# A nanobody against the growth inhibitor PemK

The target is the growth inhibitor PemK from an unclassified Devosia, and the sequence used may be a single domain of it.

Target sequence: MKRGDIVTTAMQGDYGKPRPALIVQSDTFGETDSVMLLLITSTLERASLLRVDMAPSAANGLRKPSQVQIDRLMTTRRERIGPVVGTAGEQVMTEIDRQLLSFLSLEL

The binder is a 123-residue nanobody (VHH), numbered sequentially rather than by an antibody scheme.

Starting design: QVQLVETGGGLVQAGGSLRLSCAASGSTFSSYDMGWFRQAPGKEREFVATITSSGDITYYADSVKGRFTISRDNGKNMVYLQMHSLKPEDTAIYYCAAYEADDGYFGDDIDYWGQGTQVTVSS

Structure prediction before any mutation:
């Protein structure tokens, strides 16, 4: 798995079903026990600095119009990450980069 | 529990306009998010546009943004796709779809599909 991959992840306890997530950890840190990701939802909200739209496609493996949740950044152990189902693509990852910089108060 | 029937397809010249309609019957239409998808010959079905159950949020594929407008009338159980500035690349079967918002599950399918209506754009 690499940065920009869309994966399934097991969420403990709530619904018993995996959730879609976007890998945002740099590929240069490929040997960590856990991986940093952003959660994805199909419960849409207006475009904001907290949401990045993703149209469903064969390339990304999503079935419904969805949004990446910039404020749902979390780490998960690698063994809890299911299969890679697709990739977000360069345009989405450029927008993710920009919104994460803003959300985390990182200046360049 | 929901049946979807698309109408309004046809043959149109490039640069022309069409309005697609989707009539819903069965269960409560107003509780579903609605969308349009399309499938050109030899290609995978692709997303076109979506509108939330309340109608307050719309979202479009990049290829149609600025040219297509999705709307809904919950009083009449109708969804519309107004298409302008049509291109030969818009030629496809257009499908109406109904779905519930994500409950945190990955891989959920679209709940209901219409039978589709053909749009053909000649150059």
């Amino acid at each position: 798995m690499k940065r920009g991959d869309i994966v399934t992840t097991a969420m403990q306890g709530d619904y018993g079903k995996p959730r879609p997530a976007l890998i945002v950890q740099s590929d240069t840190f490929g040997e960590t026990d856990s991986v940093m990701l952003l959660l994805i939802t199909s419960t849409l909200e207006r475009a904001s600095l907290l949401r990045v739209d993703m149209a469903p496609s064969a390339a990304n493996g999503l079935r419904k119009p969805s949004q990446v949740q910039i404020d749902r950044l979390m780490t998960t152990r690698r063994e809890r990450i299911g299969p890679v189902v697709g990739t977000a693509g360069e345009q989405v990852m450029t927008e993710i980069d920009r919104q994460l910089l803003s959300f985390l108060s990182l200046e360049l | 529990q929901v049946q979807l029937v698309e109408t309004g397809g046809g043959l149109v010249q490039a640069g022309g306009s069409l309005r697609l309609s989707c009539a819903a019957s069965g269960s409560t239409f107003s509780s579903y998010d609605m969308g349009w998808f399309r499938q050109a010959p030899g290609k995978e079905r692709e997303f076109v546009a979506t509108i939330t159950s309340s109608g307050d949020i719309t979202y479009y594929a990049d290829s149609v943004k600025g040219r297509f407008t999705i709307s809904r009338d919950n009083g009449k159980n109708m969804v519309y796709l107004q298409m302008h500035s049509l291109k030969p690349e818009d030629t496809a079967i257009y499908y109406c779809a109904a779905y519930e918002a994500d409950d945190g599950y990955f891989g959920d399918d679209i709940d209901y599909w219409g039978q589709g209506t053909q749009v053909t754009v000649s150059s």

The site combines target loops, including Ser42 to Arg46 and Arg63 to Pro65, with nearby strands. The binder meets it with CDR2, CDR3 and the framework residues Phe37 and Phe47. All structures and effects here are computed, and none has been confirmed by experiment.

Every substitution is in the binder, and each variant is compared with the working design, the best one so far.

## CDR3 and the target's basic loops

Q: In CDR3, Tyr105 grazes target Lys17 and Pro18, and Gly107 grazes target Arg63. Are Tyr105Asp and Gly107Asn bad news for predicted binding?

A: No, they are good news, and both enter the working design. Asp105 lies loosely along target Lys17 to Pro20, Asn107 brushes Pro20, and binder Phe106 leaves target Val85. An acid may suit this basic stretch, but neither substitution is tested alone.

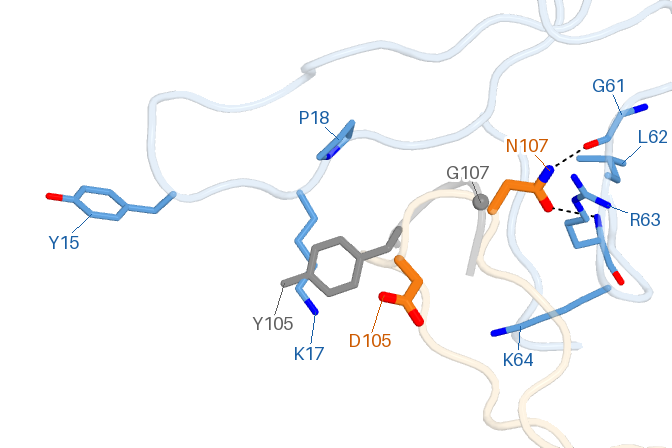
Tyr105Asp and Gly107Asn near target Lys17, Pro18 and Arg63, with old side chains in gray, new ones in orange and target residues in blue. The close-ups each come from a single predicted structure, whose polar contacts are dashed; the text goes by what most predictions agree on, which may be fewer bonds.

Q: Asp109 in CDR3 forms a salt bridge with target Arg63. Is the predicted effect of Asp109Ser on affinity enhancing, neutral or detrimental?

A: Detrimental, so Asp109 stays. Serine only skims target Arg63 and Lys64. The lost charge pair probably outweighs a new contact between binder Phe106 and target Pro20.

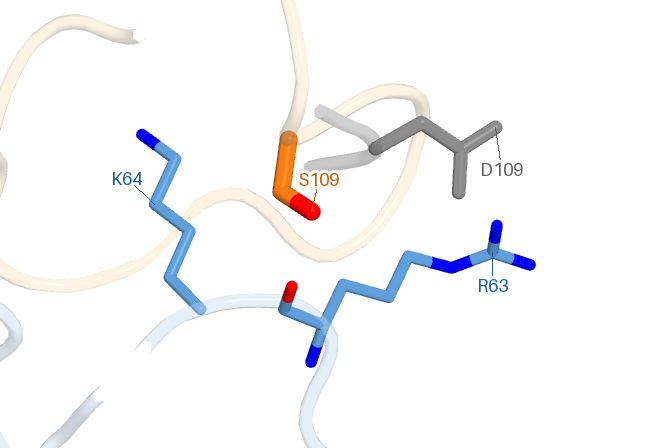
Asp109Ser beside target Arg63 and Lys64.

Q: Tyr59 in CDR2 rests against target Asp53 and Ala55, while Asn107 brushes target Pro20. Would adopting Tyr59Glu and Asn107Asp improve predicted binding?

A: No, it would be a setback. Glu59 brings a negative charge close to target Asp53, and Asp107 holds no lasting contact. Repulsion and lost ring packing are plausible causes, although the two substitutions share the result.

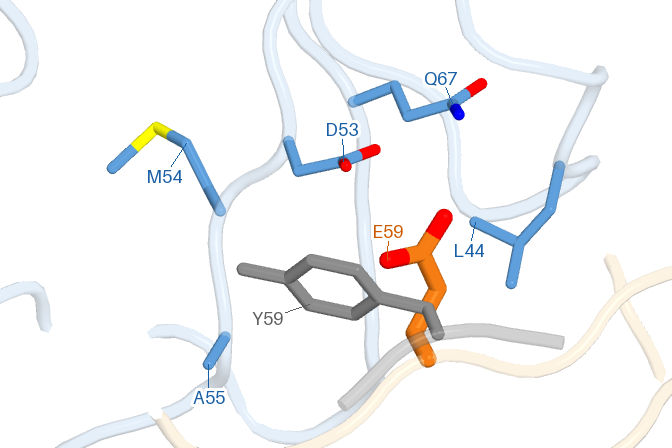
Tyr59Glu near target Asp53, Met54 and Ala55.

Q: Asp102 in CDR3 lightly touches target Ser42 and Thr43. True or false: Asp102Tyr strengthens predicted binding.

A: False; it weakens it, and Asp102 stays. The tyrosine packs against target Pro20, Ser42 and Lys64, and its backbone hydrogen-bonds to Ser42. Extra contact is no guarantee of improvement, and a small acid may fit this polar, basic area better.

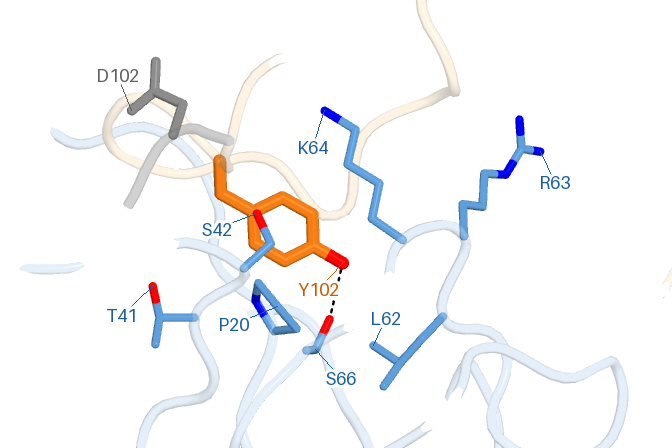
Asp102Tyr among target Pro20, Ser42 and Lys64.

Q: The backbone of Glu100 in CDR3 hydrogen-bonds to target Lys64. Does Glu100Arg spell trouble for predicted binding?

A: No, it helps, and Arg100 joins the working design. The backbone bond remains, binder Phe106 gains packing on target Arg19, and binder Asp103 loses its salt bridge to that arginine. The new side chain has no target partner, so any explanation is probably indirect.

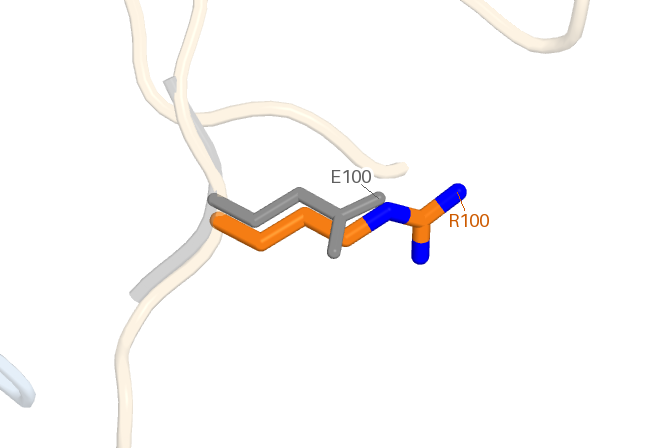
Glu100Arg, with no target residue close enough to be drawn.

Q: Ile110 in CDR3 makes only glancing contact with target Arg63 and Lys64. How would you classify Ile110Tyr for predicted affinity?

A: Strongly detrimental, so it is discarded. Tyr110 finds no stable partner, although binder Asp103 gains a hydrogen bond to target Thr41. The bulky ring may disturb the shape of the loop.

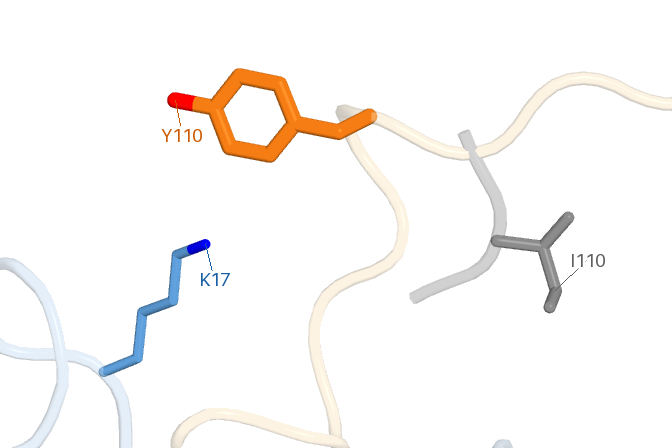
Ile110Tyr near target Lys17, with the old binder laid onto the new pose.

Q: In CDR3, Tyr99 lies against target Lys64 and Pro65, Arg100 bonds to Lys64 through its backbone, and Ile110 skims Arg63 and Lys64. Would switching to Tyr99Phe, Arg100Ile and Ile110Pro improve the modelled binding?

A: No, it would be a large setback. The variant cannot be placed reliably on the target, so there are no contacts to interpret. Proline could distort the loop, but any of the three substitutions might be responsible.

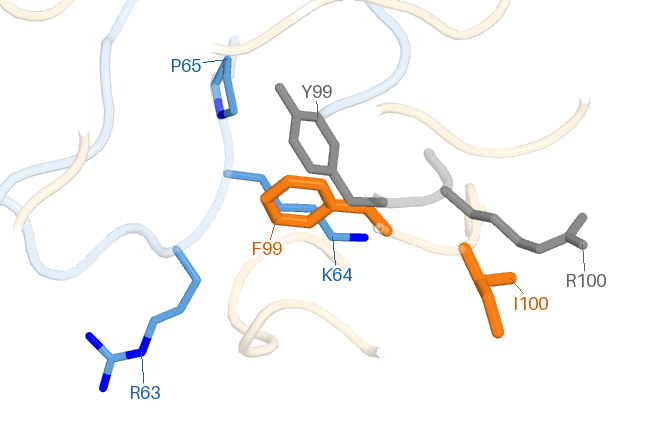
Tyr99Phe and Arg100Ile near target Arg63, Lys64 and Pro65.

## CDR2 and CDR3 across the site

Q: Ile57 in CDR2 packs against target Leu44, Glu45 and Arg46, and Asp108 in CDR3 grazes target Arg63 and Lys64. True or false: Ile57Val with Asp108Lys strengthens predicted binding.

A: False; it is essentially unchanged, and the working design stands. Valine covers the same three residues, and lysine remains as peripheral as the aspartate, which may explain why reversing the charge matters so little.

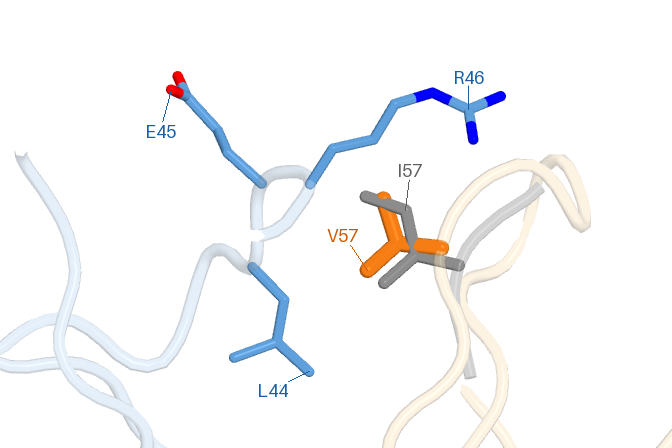
Ile57Val against target Leu44, Glu45 and Arg46.

Q: Tyr99 packs against target Lys64 and Pro65, while Asp103 in CDR3 has no consistent partner. Are Tyr99Ile and Asp103Glu bad news for predicted binding?

A: Yes, very bad news, and neither is kept. Ile99 retains both neighbors, and Glu103 gains salt bridges to target Arg19 and Arg72 plus a backbone hydrogen bond to Arg19. These contacts do not explain the decline, though losing the tyrosine's shape may contribute.

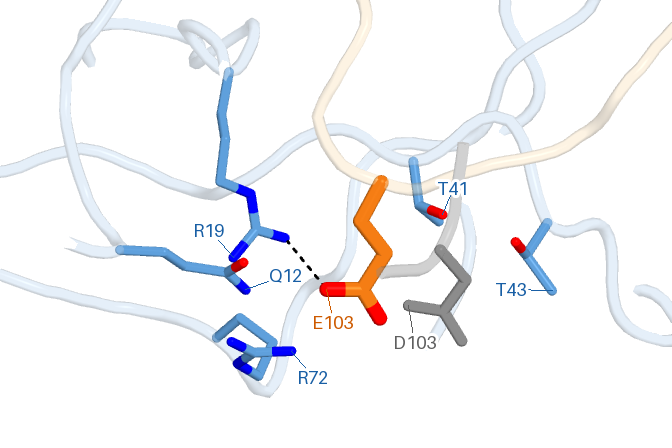
Asp103Glu near target Arg19 and Arg72.

Q: Tyr59 rests on target Asp53 and Ala55, Asp102 now hydrogen-bonds to target Ser42, and Phe106 in CDR3 packs on target Lys17 and Arg19. Are Tyr59Ala, Asp102Tyr and Phe106Glu together predicted to be enhancing, neutral or detrimental?

A: Detrimental, and all are dropped. Ala59 and Tyr102 lose regular contact, and Glu106 only brushes target Pro18, Pro20 and Ser42. Binder Asn107 picks up contacts along target Gly61 to Arg63, apparently too little to replace two rings and the Ser42 bonds.

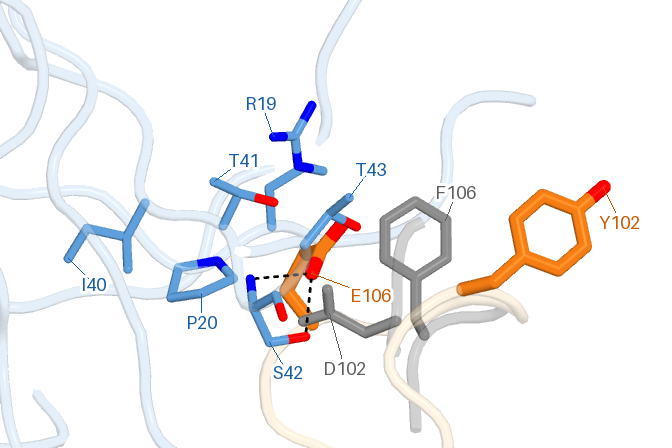
Phe106Glu and Asp102Tyr near target Arg19, Pro20 and Ser42, with the old binder laid onto the new pose.

Q: Ile57 covers target Leu44 to Arg46, while Asp108 and Ile110 skim target Arg63 and Lys64. Would adopting Ile57Val, Asp108Lys and Ile110Ser improve predicted binding?

A: Yes, an improvement, and all three are carried forward. Val57 keeps its packing, the Lys108 backbone hydrogen-bonds to target Arg63, and Ser110 has no regular partner. Binder Asp102 gains packing on target Arg19 and Thr41 and a hydrogen bond to the Thr43 backbone.

The first two substitutions were neutral as a pair, so Ile110Ser makes the difference in this background. A small residue may let CDR3 settle better, consistent with the poor result for tyrosine there.

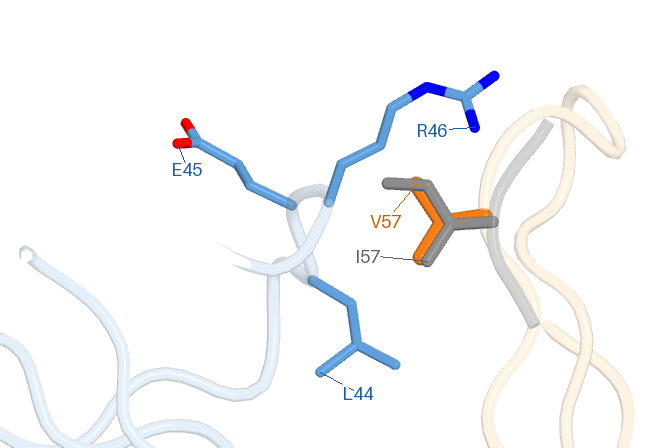
Ile57Val beside target Leu44, Glu45 and Arg46.

## Around target Arg63 and Lys64

Q: The Lys108 backbone bonds to target Arg63, and Asp111 in CDR3 forms a salt bridge with the same arginine. True or false: Lys108Leu with Asp111Ala strengthens predicted binding.

A: False; it becomes much weaker, and both are rejected. Leu108 packs on target Arg63 and Lys64, and binder Asp103 pairs with Lys64, but Ala111 loses contact. Binder Phe37, Phe47 and Tyr59 also lose contacts at target Ala55 and Pro56. Removing both links to Arg63 may loosen the wider interface.

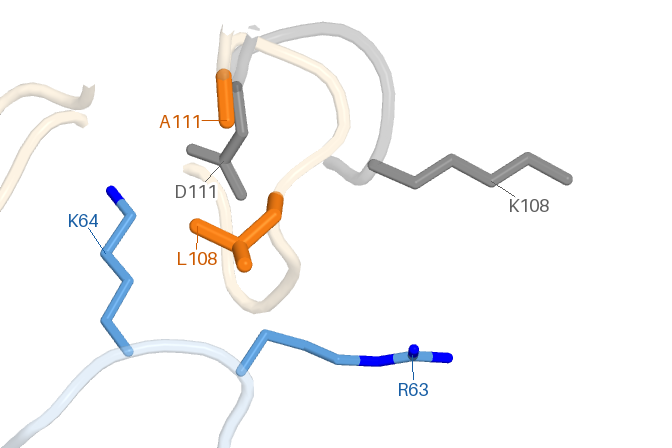
Lys108Leu and Asp111Ala beside target Arg63 and Lys64.

Q: The backbone of Asp56 in CDR2 hydrogen-bonds to target Arg46, and Tyr99 lies against target Lys64 and Pro65. Do Asp56Gln and Tyr99Ser spell trouble for predicted binding?

A: Yes, serious trouble, and neither is kept. The binder shifts, Gln56 loses contact, and Ser99 hydrogen-bonds to target Lys17 and Lys64. Binder Asp33 pairs with Lys64, but the framework phenylalanines leave target Ala55 and Pro56. Tyr99 may help seat the binder, though its replacement is not isolated.

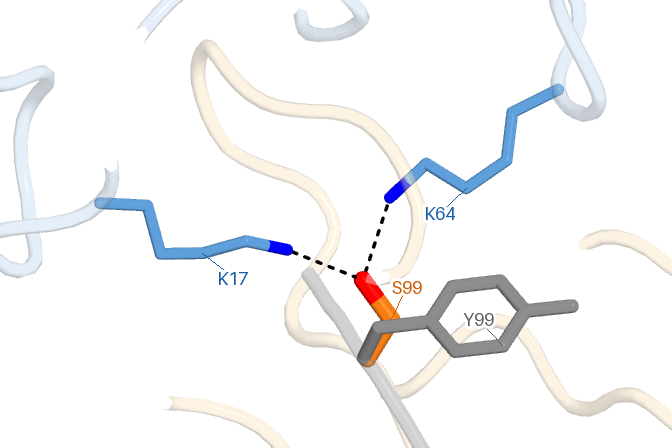
Tyr99Ser near target Lys17 and Lys64, with the old binder laid onto the new pose.

Q: Lys108 holds target Arg63 by a backbone hydrogen bond. Is Lys108Glu enhancing, neutral or detrimental for predicted affinity?

A: Detrimental, so lysine stays. Glu108 packs against Arg63 and forms a salt bridge with it, but the backbone bond goes. Binder Asp102 loses contacts with target Arg19 and Thr41, while binder Asp103 bonds to Thr41 and Thr43. The new charge pair seems to cost a better loop arrangement.

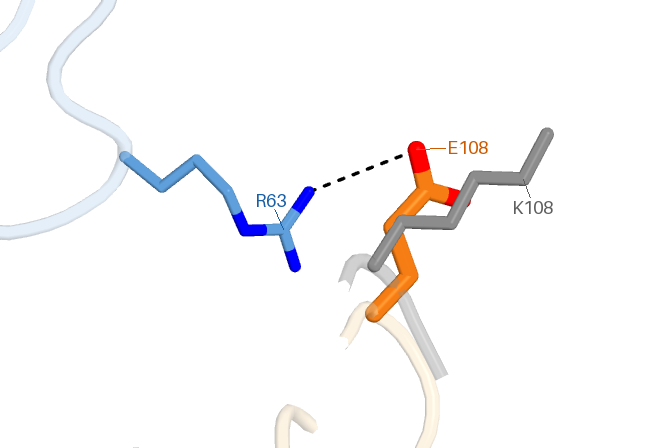
Lys108Glu beside target Arg63.

Q: Starting from the same backbone bond between Lys108 and target Arg63, would switching to Lys108Thr improve the modelled binding?

A: No, it would be a setback. Threonine packs against Arg63 without that bond, and binder Asp102 loses its salt bridge to target Arg19 and its hydrogen bond to Thr41. As with glutamate, position 108 appears to influence contacts elsewhere in the loop.

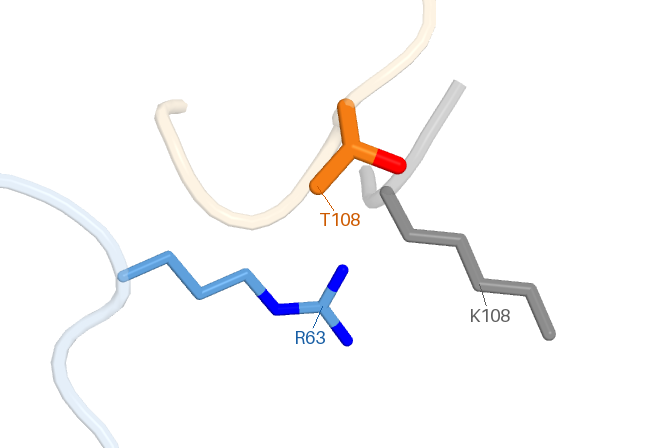
Lys108Thr beside target Arg63.

Q: Asn107 now grazes target Arg63, next to the backbone bond from Lys108. True or false: Asn107Gly with Lys108Ser strengthens predicted binding.

A: False; it is far weaker, and both are discarded. Gly107 still grazes Arg63, but Ser108 loses contact. Binder Asp102 lets go of target Arg19, and binder Tyr59 loses its hydrogen bond to the target Ala55 backbone. Added flexibility may compound the loss of the lysine.

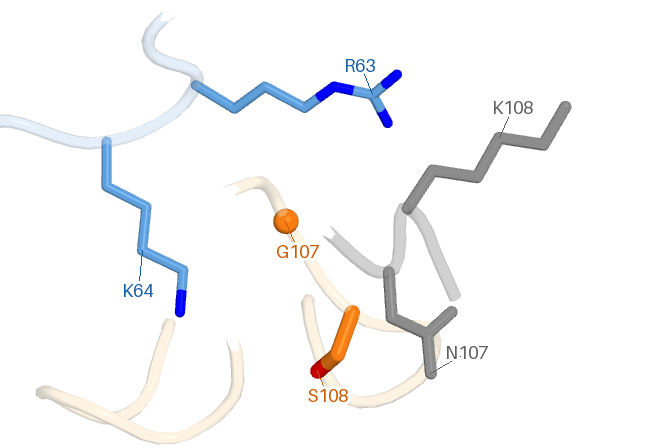
Asn107Gly and Lys108Ser near target Arg63 and Lys64, with the old binder laid onto the new pose.

## CDR2 at target Ala55 and Pro65

Q: In CDR2, Thr50 packs on target Pro65, and Tyr59 rests on target Asp53 and Ala55, bonding to the latter's backbone. Asp103 now pairs with target Lys17 and bonds through its backbone to Lys64. Are Thr50Val, Tyr59Arg and Asp103Asn bad news for predicted binding?

A: Yes, very bad news, and none is kept. The binder moves, bringing Val50 to target Pro18 and Arg59 to target Thr8 and Pro18, while Asn103 merely brushes Lys64. Binder Asp102 and Asp105 lose contacts with target Arg19. The displacement probably explains the decline, but cannot be pinned on one substitution.

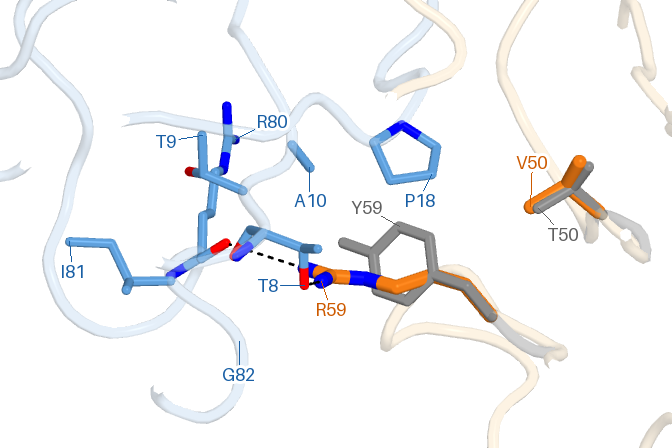
Tyr59Arg and Thr50Val near target Thr8 and Pro18, with the old binder laid onto the new pose.

Q: Thr50 sits against target Pro65. How would you classify Thr50Leu for predicted affinity?

A: Strongly detrimental, so threonine stays. No trustworthy placement of the binder emerges. Leucine may be too large here, or the threonine hydroxyl may matter.

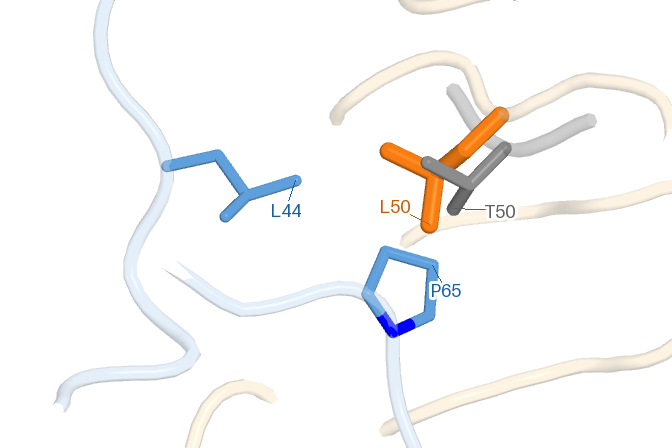
Thr50Leu near target Leu44 and Pro65.

## The complete interface

The best design overall carries Ile57Val, Glu100Arg, Tyr105Asp, Gly107Asn, Asp108Lys and Ile110Ser. It is predicted to bind far better than the starting design, with a confidently modelled interface.

Final design: QVQLVETGGGLVQAGGSLRLSCAASGSTFSSYDMGWFRQAPGKEREFVATITSSGDVTYYADSVKGRFTISRDNGKNMVYLQMHSLKPEDTAIYYCAAYRADDGDFNKDSDYWGQGTQVTVSS

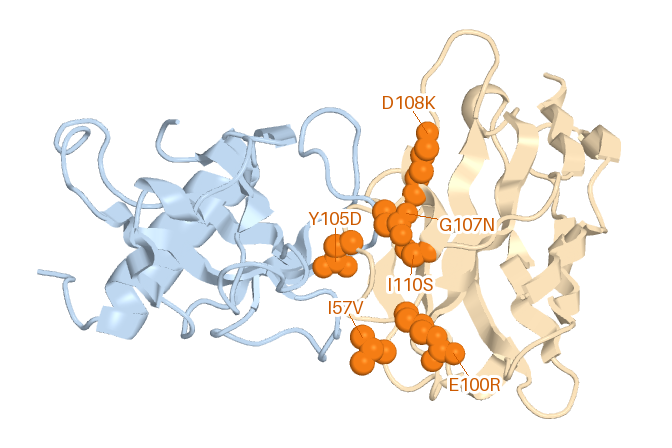
The whole final complex, with the target in pale blue, the binder in pale orange and side chains that differ from the start as orange spheres.

The predictions favor a binder that covers target Ala55, Pro56 and Pro65 with the rings of Phe37, Phe47, Tyr59 and Tyr99, alongside a compact Thr50. Valine or isoleucine serves at binder position 57 against target Leu44 to Arg46, and binder Phe106 spans target Thr8, Pro18 to Pro20 and Val85.

The target's basic residues are matched by aspartates in CDR3. Asp102 pairs with target Arg19 and hydrogen-bonds along Thr41 to Thr43, Asp103 pairs with Lys17, and Asp105 with Arg19 and Lys64. Target Arg63, first paired with binder Asp109, ends up with binder Asp111. The predictions also favor Arg100, Lys108 and a small Ser110, probably through their effect on the loop's shape.

They argue against tyrosine at binder positions 102 and 110, leucine at 50, serine at 109, and glutamate or threonine at 108. Replacing Tyr59 or Tyr99 also looks risky, although both were changed only alongside other residues. An added contact or salt bridge is not expected to help if it unsettles the rest of the interface.